Side-chain changes in a minibinder against a DUF3102 domain

The starting design is an 83-residue helical minibinder that rests its first and fifth helices against a DUF3102 domain-containing protein from Hyphomicrobiales.

Target: MQLAAESIIEVGRELIEQQASLGRGSFLAWIEAEFSMSQRTAYNFMAVHKKFGNKVATVASLPPTALYALAAPSTPDSIREELVAKMATSWQTASPRRPLSPLAAQSERYSE

Starting design: SRAGDALGAFFMAFQQGMDLDDVERNAPEEYRLMARFMTPDEARRARELFREVKRSRGDASHAQLRRFLDIMGPVADRVRAAE

Co-folded model of the target and the binder:
Amino acid sequence: MQLAAESIIEVGRELIEQQASLGRGSFLAWIEAEFSMSQRTAYNFMAVHKKFGNKVATVASLPPTALYALAAPSTPDSIREELVAKMATSWQTASPRRPLSPLAAQSERYSE
Amino acid sequence: SRAGDALGAFFMAFQQGMDLDDVERNAPEEYRLMARFMTPDEARRARELFREVKRSRGDASHAQLRRFLDIMGPVADRVRAAE
């Protein structure tokens, strides 16, 4: 399944709401039962929403693997913001003329 | 953009504890693009930095992340200016 940044951010929002509702132990069981996803994937989606949920347009052109790396809790906010500014295709907003680069899409993305 | 994609590839590799030889192997076009615009001093400093973080298996400190930006940011800016 191919995921756009918008979809990752939306699923991340839903996961955060469910964790708040269920409590941590019940949340992990719920993820496995309902989403068939690993804990790592779930936490990546949640982290992306936490960092980019209010700036979807800014990161819409970035590939998922870049989003996960940028959203990592260990990355200081100032570093994250500077990297996003330099990686985005447009200074002000993502340009609608070109989607994500095929070269970025062809990197080794699934070796975790 | 090509500059953004290349900077992203270097950052992902950095966070995964890959050195520049690993980047050249796994993302050769992104590597060549950035390397073309690096000064010799930048290339030397980047190689040292990536090896440091590789030794800690990708666990970069705040200071090492700042150094990444200070070295690779200007390189990416030069790549973008030339596109």

From helix 1, binder L7, F11 and M12 lie over a largely nonpolar patch formed by target T65, A69, L70, L83, K86 and M87, while binder Q15 hydrogen bonds to target T75. From helix 5, binder H62, L65, R66, F68 and L69 cover target P76, I79, E82 and L83. Binder R66 forms a salt bridge with target E82, and binder D77 and R80 hold the side chain and backbone of target K86, respectively. Every structure, gain, loss and neutral effect described here is a computational estimate rather than a measurement.

Each trial mutates the current lead, initially the starting design, and is compared with it. Mutations always refer to the binder and are carried forward only where stated.

The D77S variant shows reduced predicted binding. Aspartate on helix 5 pairs with target K86, and serine has neither the charge nor the reach to replace it. The variant cannot be placed reliably on the target, which suggests that the salt bridge helps to locate the binder.

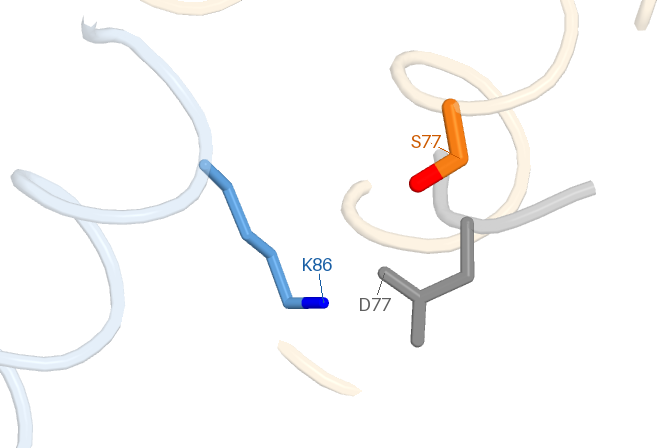
D77S beside target K86, with the old side chain in gray, the new one in orange and the target residue in blue. The close-ups each come from a single predicted structure, whose polar contacts are dashed; the text counts only contacts that most of the models share.

With Q15A, the binder is expected to bind less tightly, and its position becomes uncertain. Alanine cannot make the hydrogen bond from helix 1 to target T75, so this loop probably needs a polar partner.

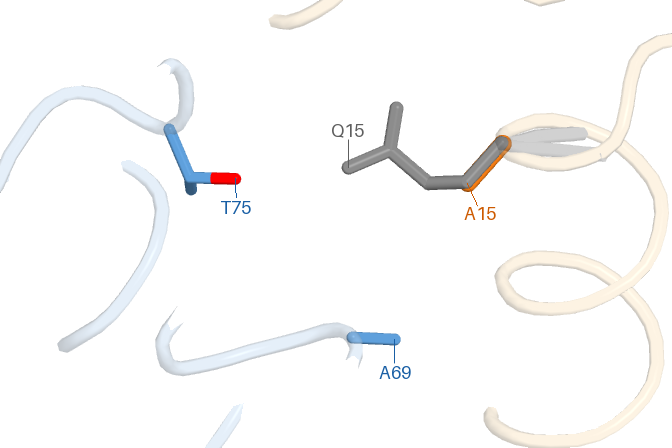
Q15A overlaid on the earlier pose, near target A69 and T75.

The variant combining G4P, F68Y and G73A performs far worse than the current lead in prediction, with no dependable binding mode. Both glycines only graze the target around K86, whereas binder F68 rests on target L83. Proline may disturb helix 1, or the tyrosine hydroxyl may suit a nonpolar contact poorly, but the effects cannot be separated.

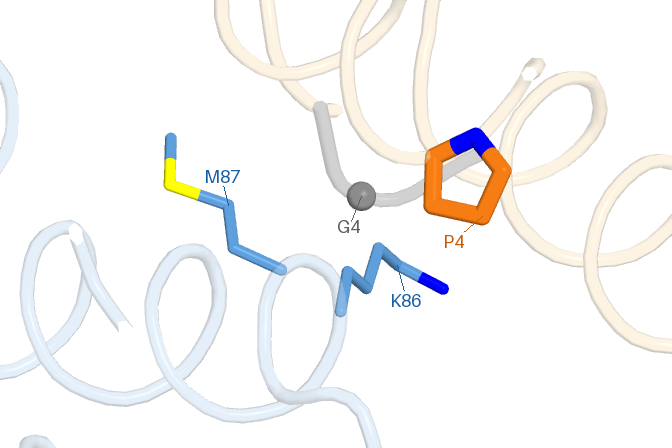
G4P overlaid on the earlier pose, beside target K86 and M87.

The F11S, E30F and G73Y variant shows greatly reduced predicted binding and no settled placement. Binder F11 spans target A69, L70, L83 and M87, a hydrophobic surface that a small polar serine could hardly cover. That is a plausible cause, although binder E30, which lacks a stable contact, and the marginal G73 change with it.

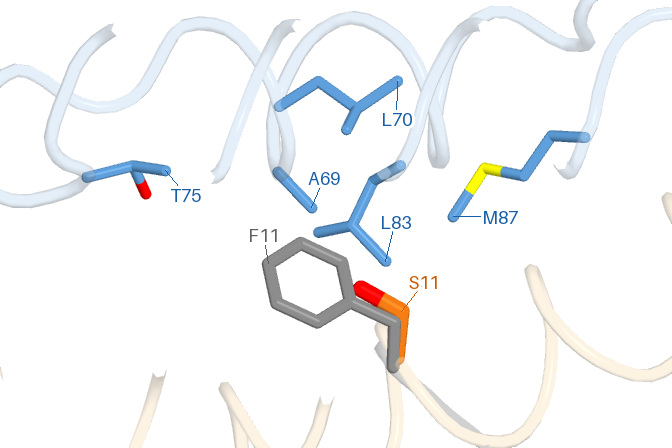
F11S superimposed on the earlier pose, among target A69, L70, T75, L83 and M87.

With N26K, L65Q and R80Y, the binder is expected to bind much less tightly. Binder N26 makes no lasting contact, but the other two mutations put a polar amide against target P76 and I79 and replace the arginine that bonds to the backbone of target K86. Either could explain why no convincing complex emerges.

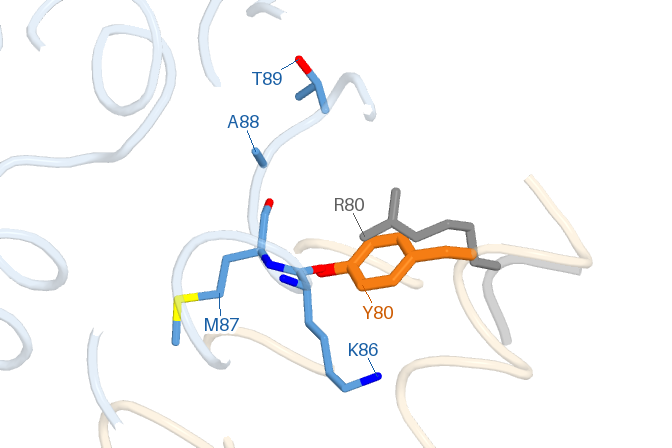
R80Y superimposed on the earlier pose, near target K86, M87, A88 and T89.

Against the target, G4L is predicted to perform far worse than the current lead. The glycine on helix 1 only brushes target K86 and M87, yet leucine alone leaves the binding mode unresolved. A slight contact need not mean spare room, and glycine may be what lets the helices approach closely.

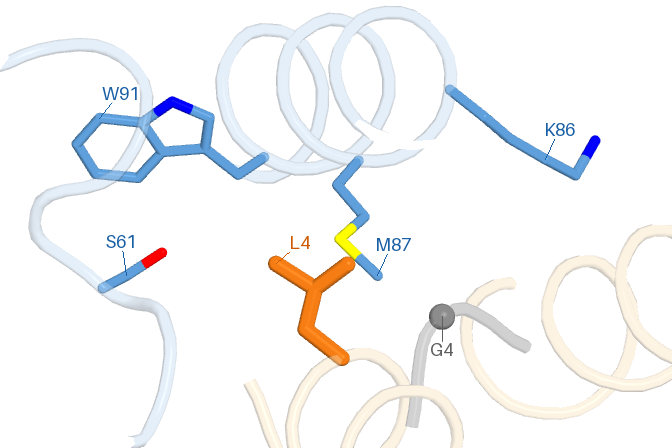
G4L with target S61, K86, M87 and W91.

The L65V variant shows reduced predicted binding. Valine still touches target P76 and I79, but the binder shifts, and its Q15 gains a hydrogen bond to target S74. The shorter, beta-branched side chain probably fills this site less well and is also less favorable in a helix.

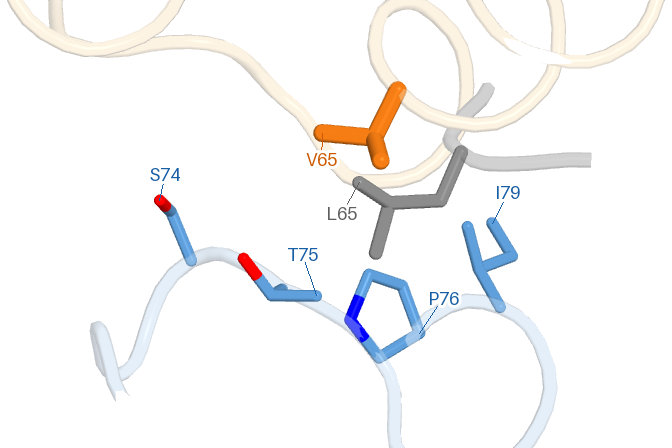
L65V facing target S74, T75, P76 and I79.

With L65Y, the binder is expected to bind more tightly. Tyrosine keeps the contacts with target P76 and I79, extends over target S74 and T75, and hydrogen bonds to S74. Helix 1 also engages further: binder L7 reaches target L83, binder F11 reaches target T75, and binder Q15 bonds to the backbone of target A69. The broad ring seems to match the loop better than leucine does, and this variant becomes the current lead.

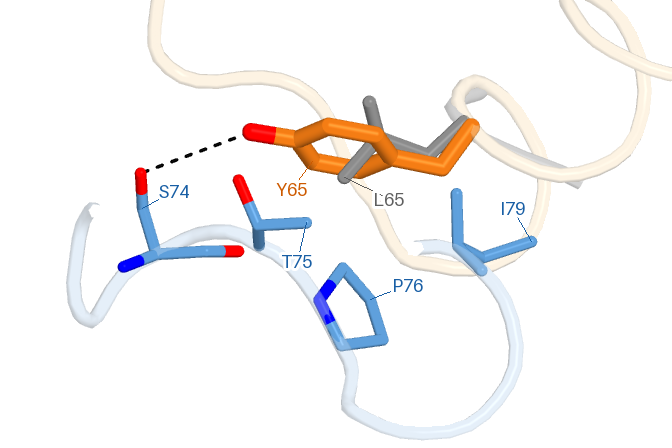
L65Y against target S74, T75, P76 and I79.

The G8S variant performs on par with the current lead in prediction. Glycine on helix 1 skims target A66 and M87, and serine makes a fuller contact with M87. A small side chain appears to fit without adding much, so the lead is unchanged.

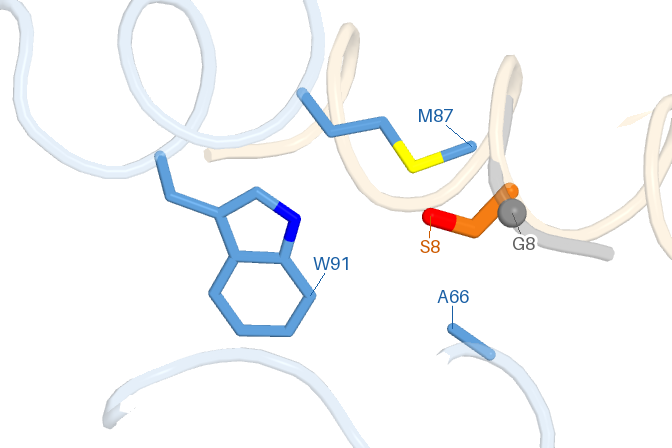
G8S near target A66, M87 and W91.

The F11V, M12S and R66V variant shows greatly reduced predicted binding and cannot be positioned with confidence. It loses the central aromatic ring, the methionine lying on target T65 and the salt bridge to target E82 all at once, so no single loss can be blamed.

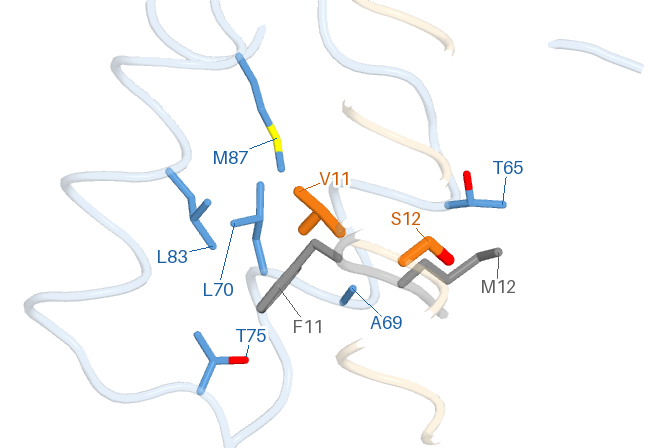
F11V and M12S laid over the earlier pose, with target T65, A69, L70, T75, L83 and M87.

With F11V alone, the binder is expected to bind much less tightly. Valine retains target L83 and M87 but no longer reaches A69, L70 or T75, and binder Y65 loses both its packing and its hydrogen bond with target S74. Hydrophobicity alone seems insufficient here, since it takes the length of the ring to bridge the patch.

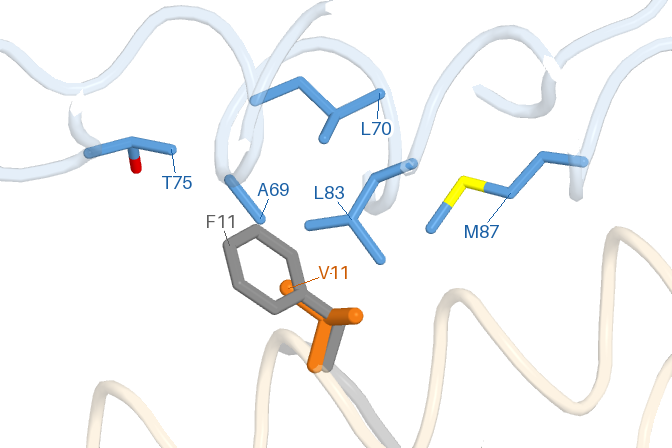
F11V among target A69, L70, T75, L83 and M87.

The G4F, Q15N and Q16Y variant is predicted to perform far worse than the current lead. The new phenylalanine touches target K86, M87, S90 and W91, but binder F11 loses target M87 and binder F68 loses target L83. Asparagine still meets target A69 but makes neither of glutamine's hydrogen bonds, and the tyrosine finds no consistent partner. Bulk at position 4 may displace existing contacts, although the shorter residue at 15 could matter as much.

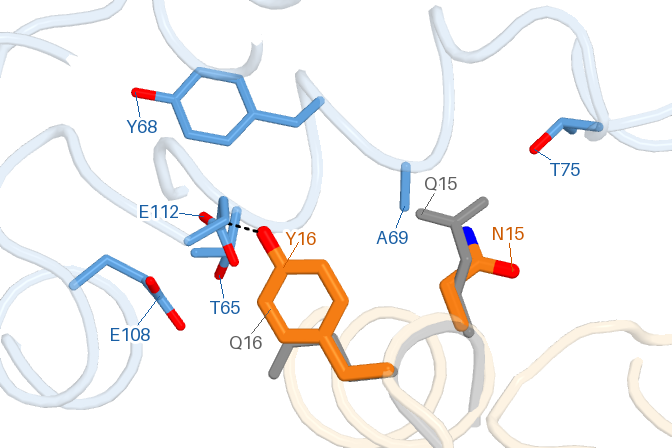
Q15N and Q16Y, with the old binder laid onto the new pose, near target T65, Y68, A69, T75, E108 and E112.

The G8S, Q15R and A76H variant shows improved predicted binding and becomes the current lead. Serine again rests on target M87. Arginine gives up the backbone bond to target A69 but stays against that residue and hydrogen bonds to both target S74 and T75. On helix 5, histidine packs against target K86 and bonds to its backbone, where alanine had no stable contact. These additions apparently outweigh the loss of the bond from binder Y65 to target S74 and of binder F68's contact with target L83. Because G8S alone is neutral, the gain probably involves arginine, histidine or both.

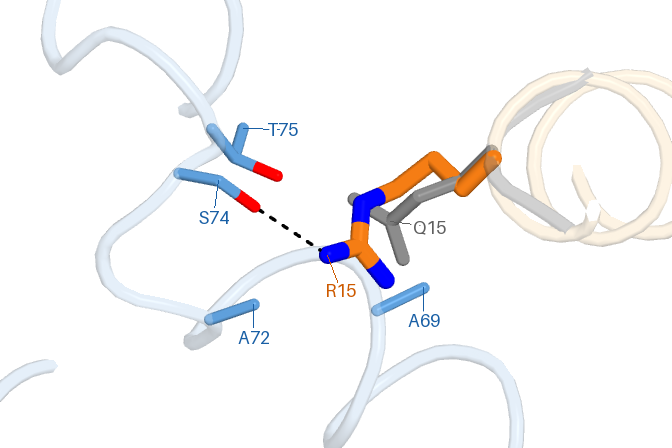
Q15R, with the old binder laid onto the new pose, beside target A69, A72, S74 and T75.

With F11Y, L69K and R80Y, the binder is expected to bind much less tightly, and no reliable complex forms in the model. A hydroxyl enters the hydrophobic center, a charge replaces the leucine lying across target I79, E82, L83 and K86, and the arginine bonded to that lysine's backbone is removed. Burying polar groups is costly, but the individual contributions are unknown.

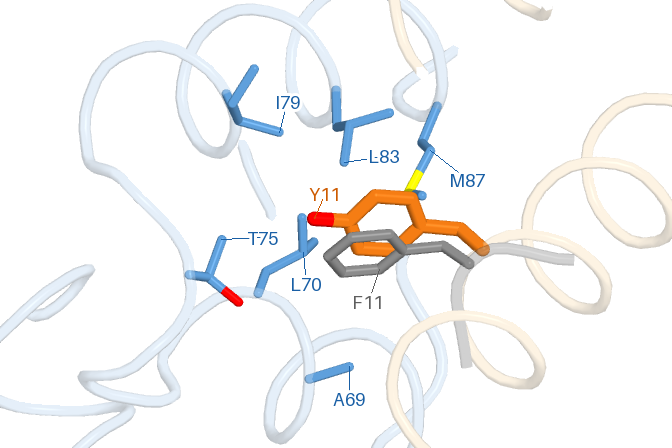
F11Y overlaid on the earlier pose, with target A69, L70, T75, I79, L83 and M87.

The L7E, L69S and E83M variant performs far worse than the current lead in prediction, and its placement is uncertain. Binder E83 lies in a loop without a persistent contact, whereas both leucines cover target L83 and K86. Making the two polar probably undermines that shared packing.

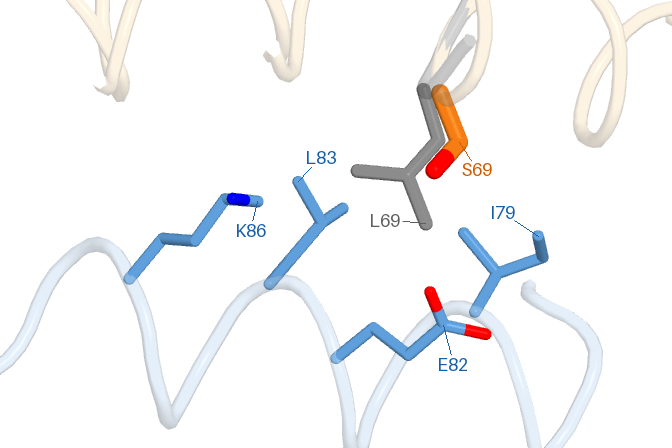
L69S laid over the earlier pose, facing target I79, E82, L83 and K86.

The M12I variant shows improved predicted binding. Methionine on helix 1 contacts target T65, while isoleucine covers both T65 and A66. A compact, less flexible hydrophobic side chain may sit more snugly against these small residues, and the variant becomes the current lead.

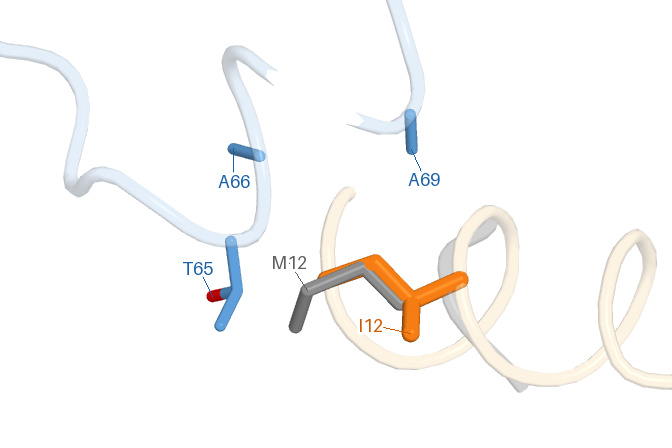
M12I next to target T65, A66 and A69.

With L7I, the binder is expected to bind about as tightly. Isoleucine keeps target L83 but loses K86 and M87, while binder F68 regains its contact with target L83. The changes may offset one another, and leucine is retained.

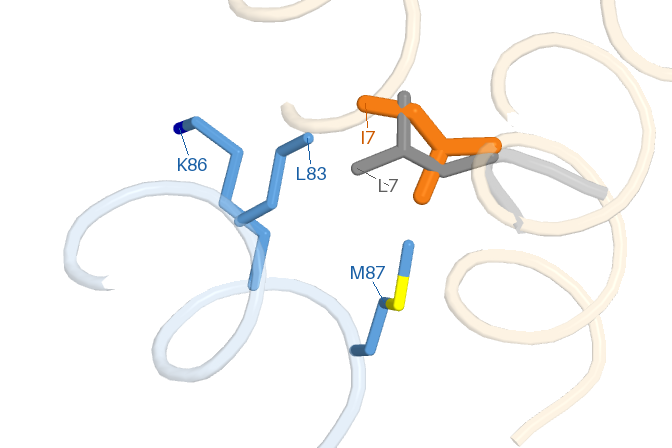
L7I, with the old binder laid onto the new pose, near target L83, K86 and M87.

The best design overall therefore carries G8S, M12I, Q15R, L65Y and A76H. It has a confidently modeled interface and is predicted to bind far better than the starting design.

Final design: SRAGDALSAFFIAFRQGMDLDDVERNAPEEYRLMARFMTPDEARRARELFREVKRSRGDASHAQYRRFLDIMGPVHDRVRAAE

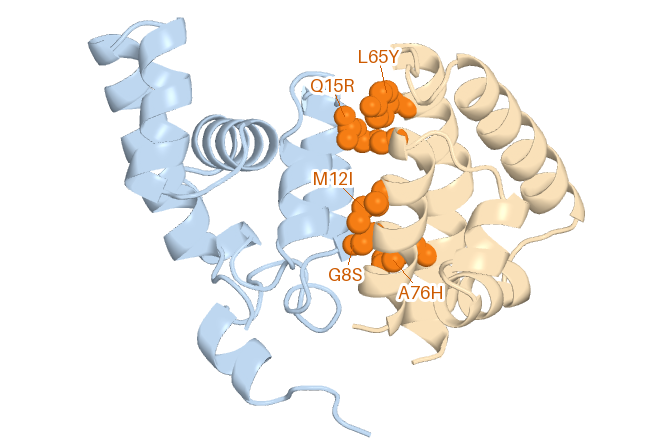
The final complex, with the target in pale blue, the binder in pale orange and side chains that differ from the start as orange spheres.

The predictions favor a hydrophobic center with polar contacts at its edges. On binder helix 1, this means phenylalanine at 11 to span target A69, L70, L83 and M87, leucine or isoleucine at 7, and isoleucine at 12 against target T65 and A66. The target loop from S74 to P76 is best met by tyrosine at binder position 65 and a long hydrogen-bond donor, such as arginine, at 15. Target K86 favors an acidic partner at binder position 77. The modeled interface also uses binder L69 for packing, R66 against target E82, and H76 and R80 on the backbone of target K86, though none of these is tested singly. The predictions argue against enlarging binder G4, shortening the side chains at 11, 15 or 65, removing the charge at 77 and, less certainly, placing polar groups in the hydrophobic center.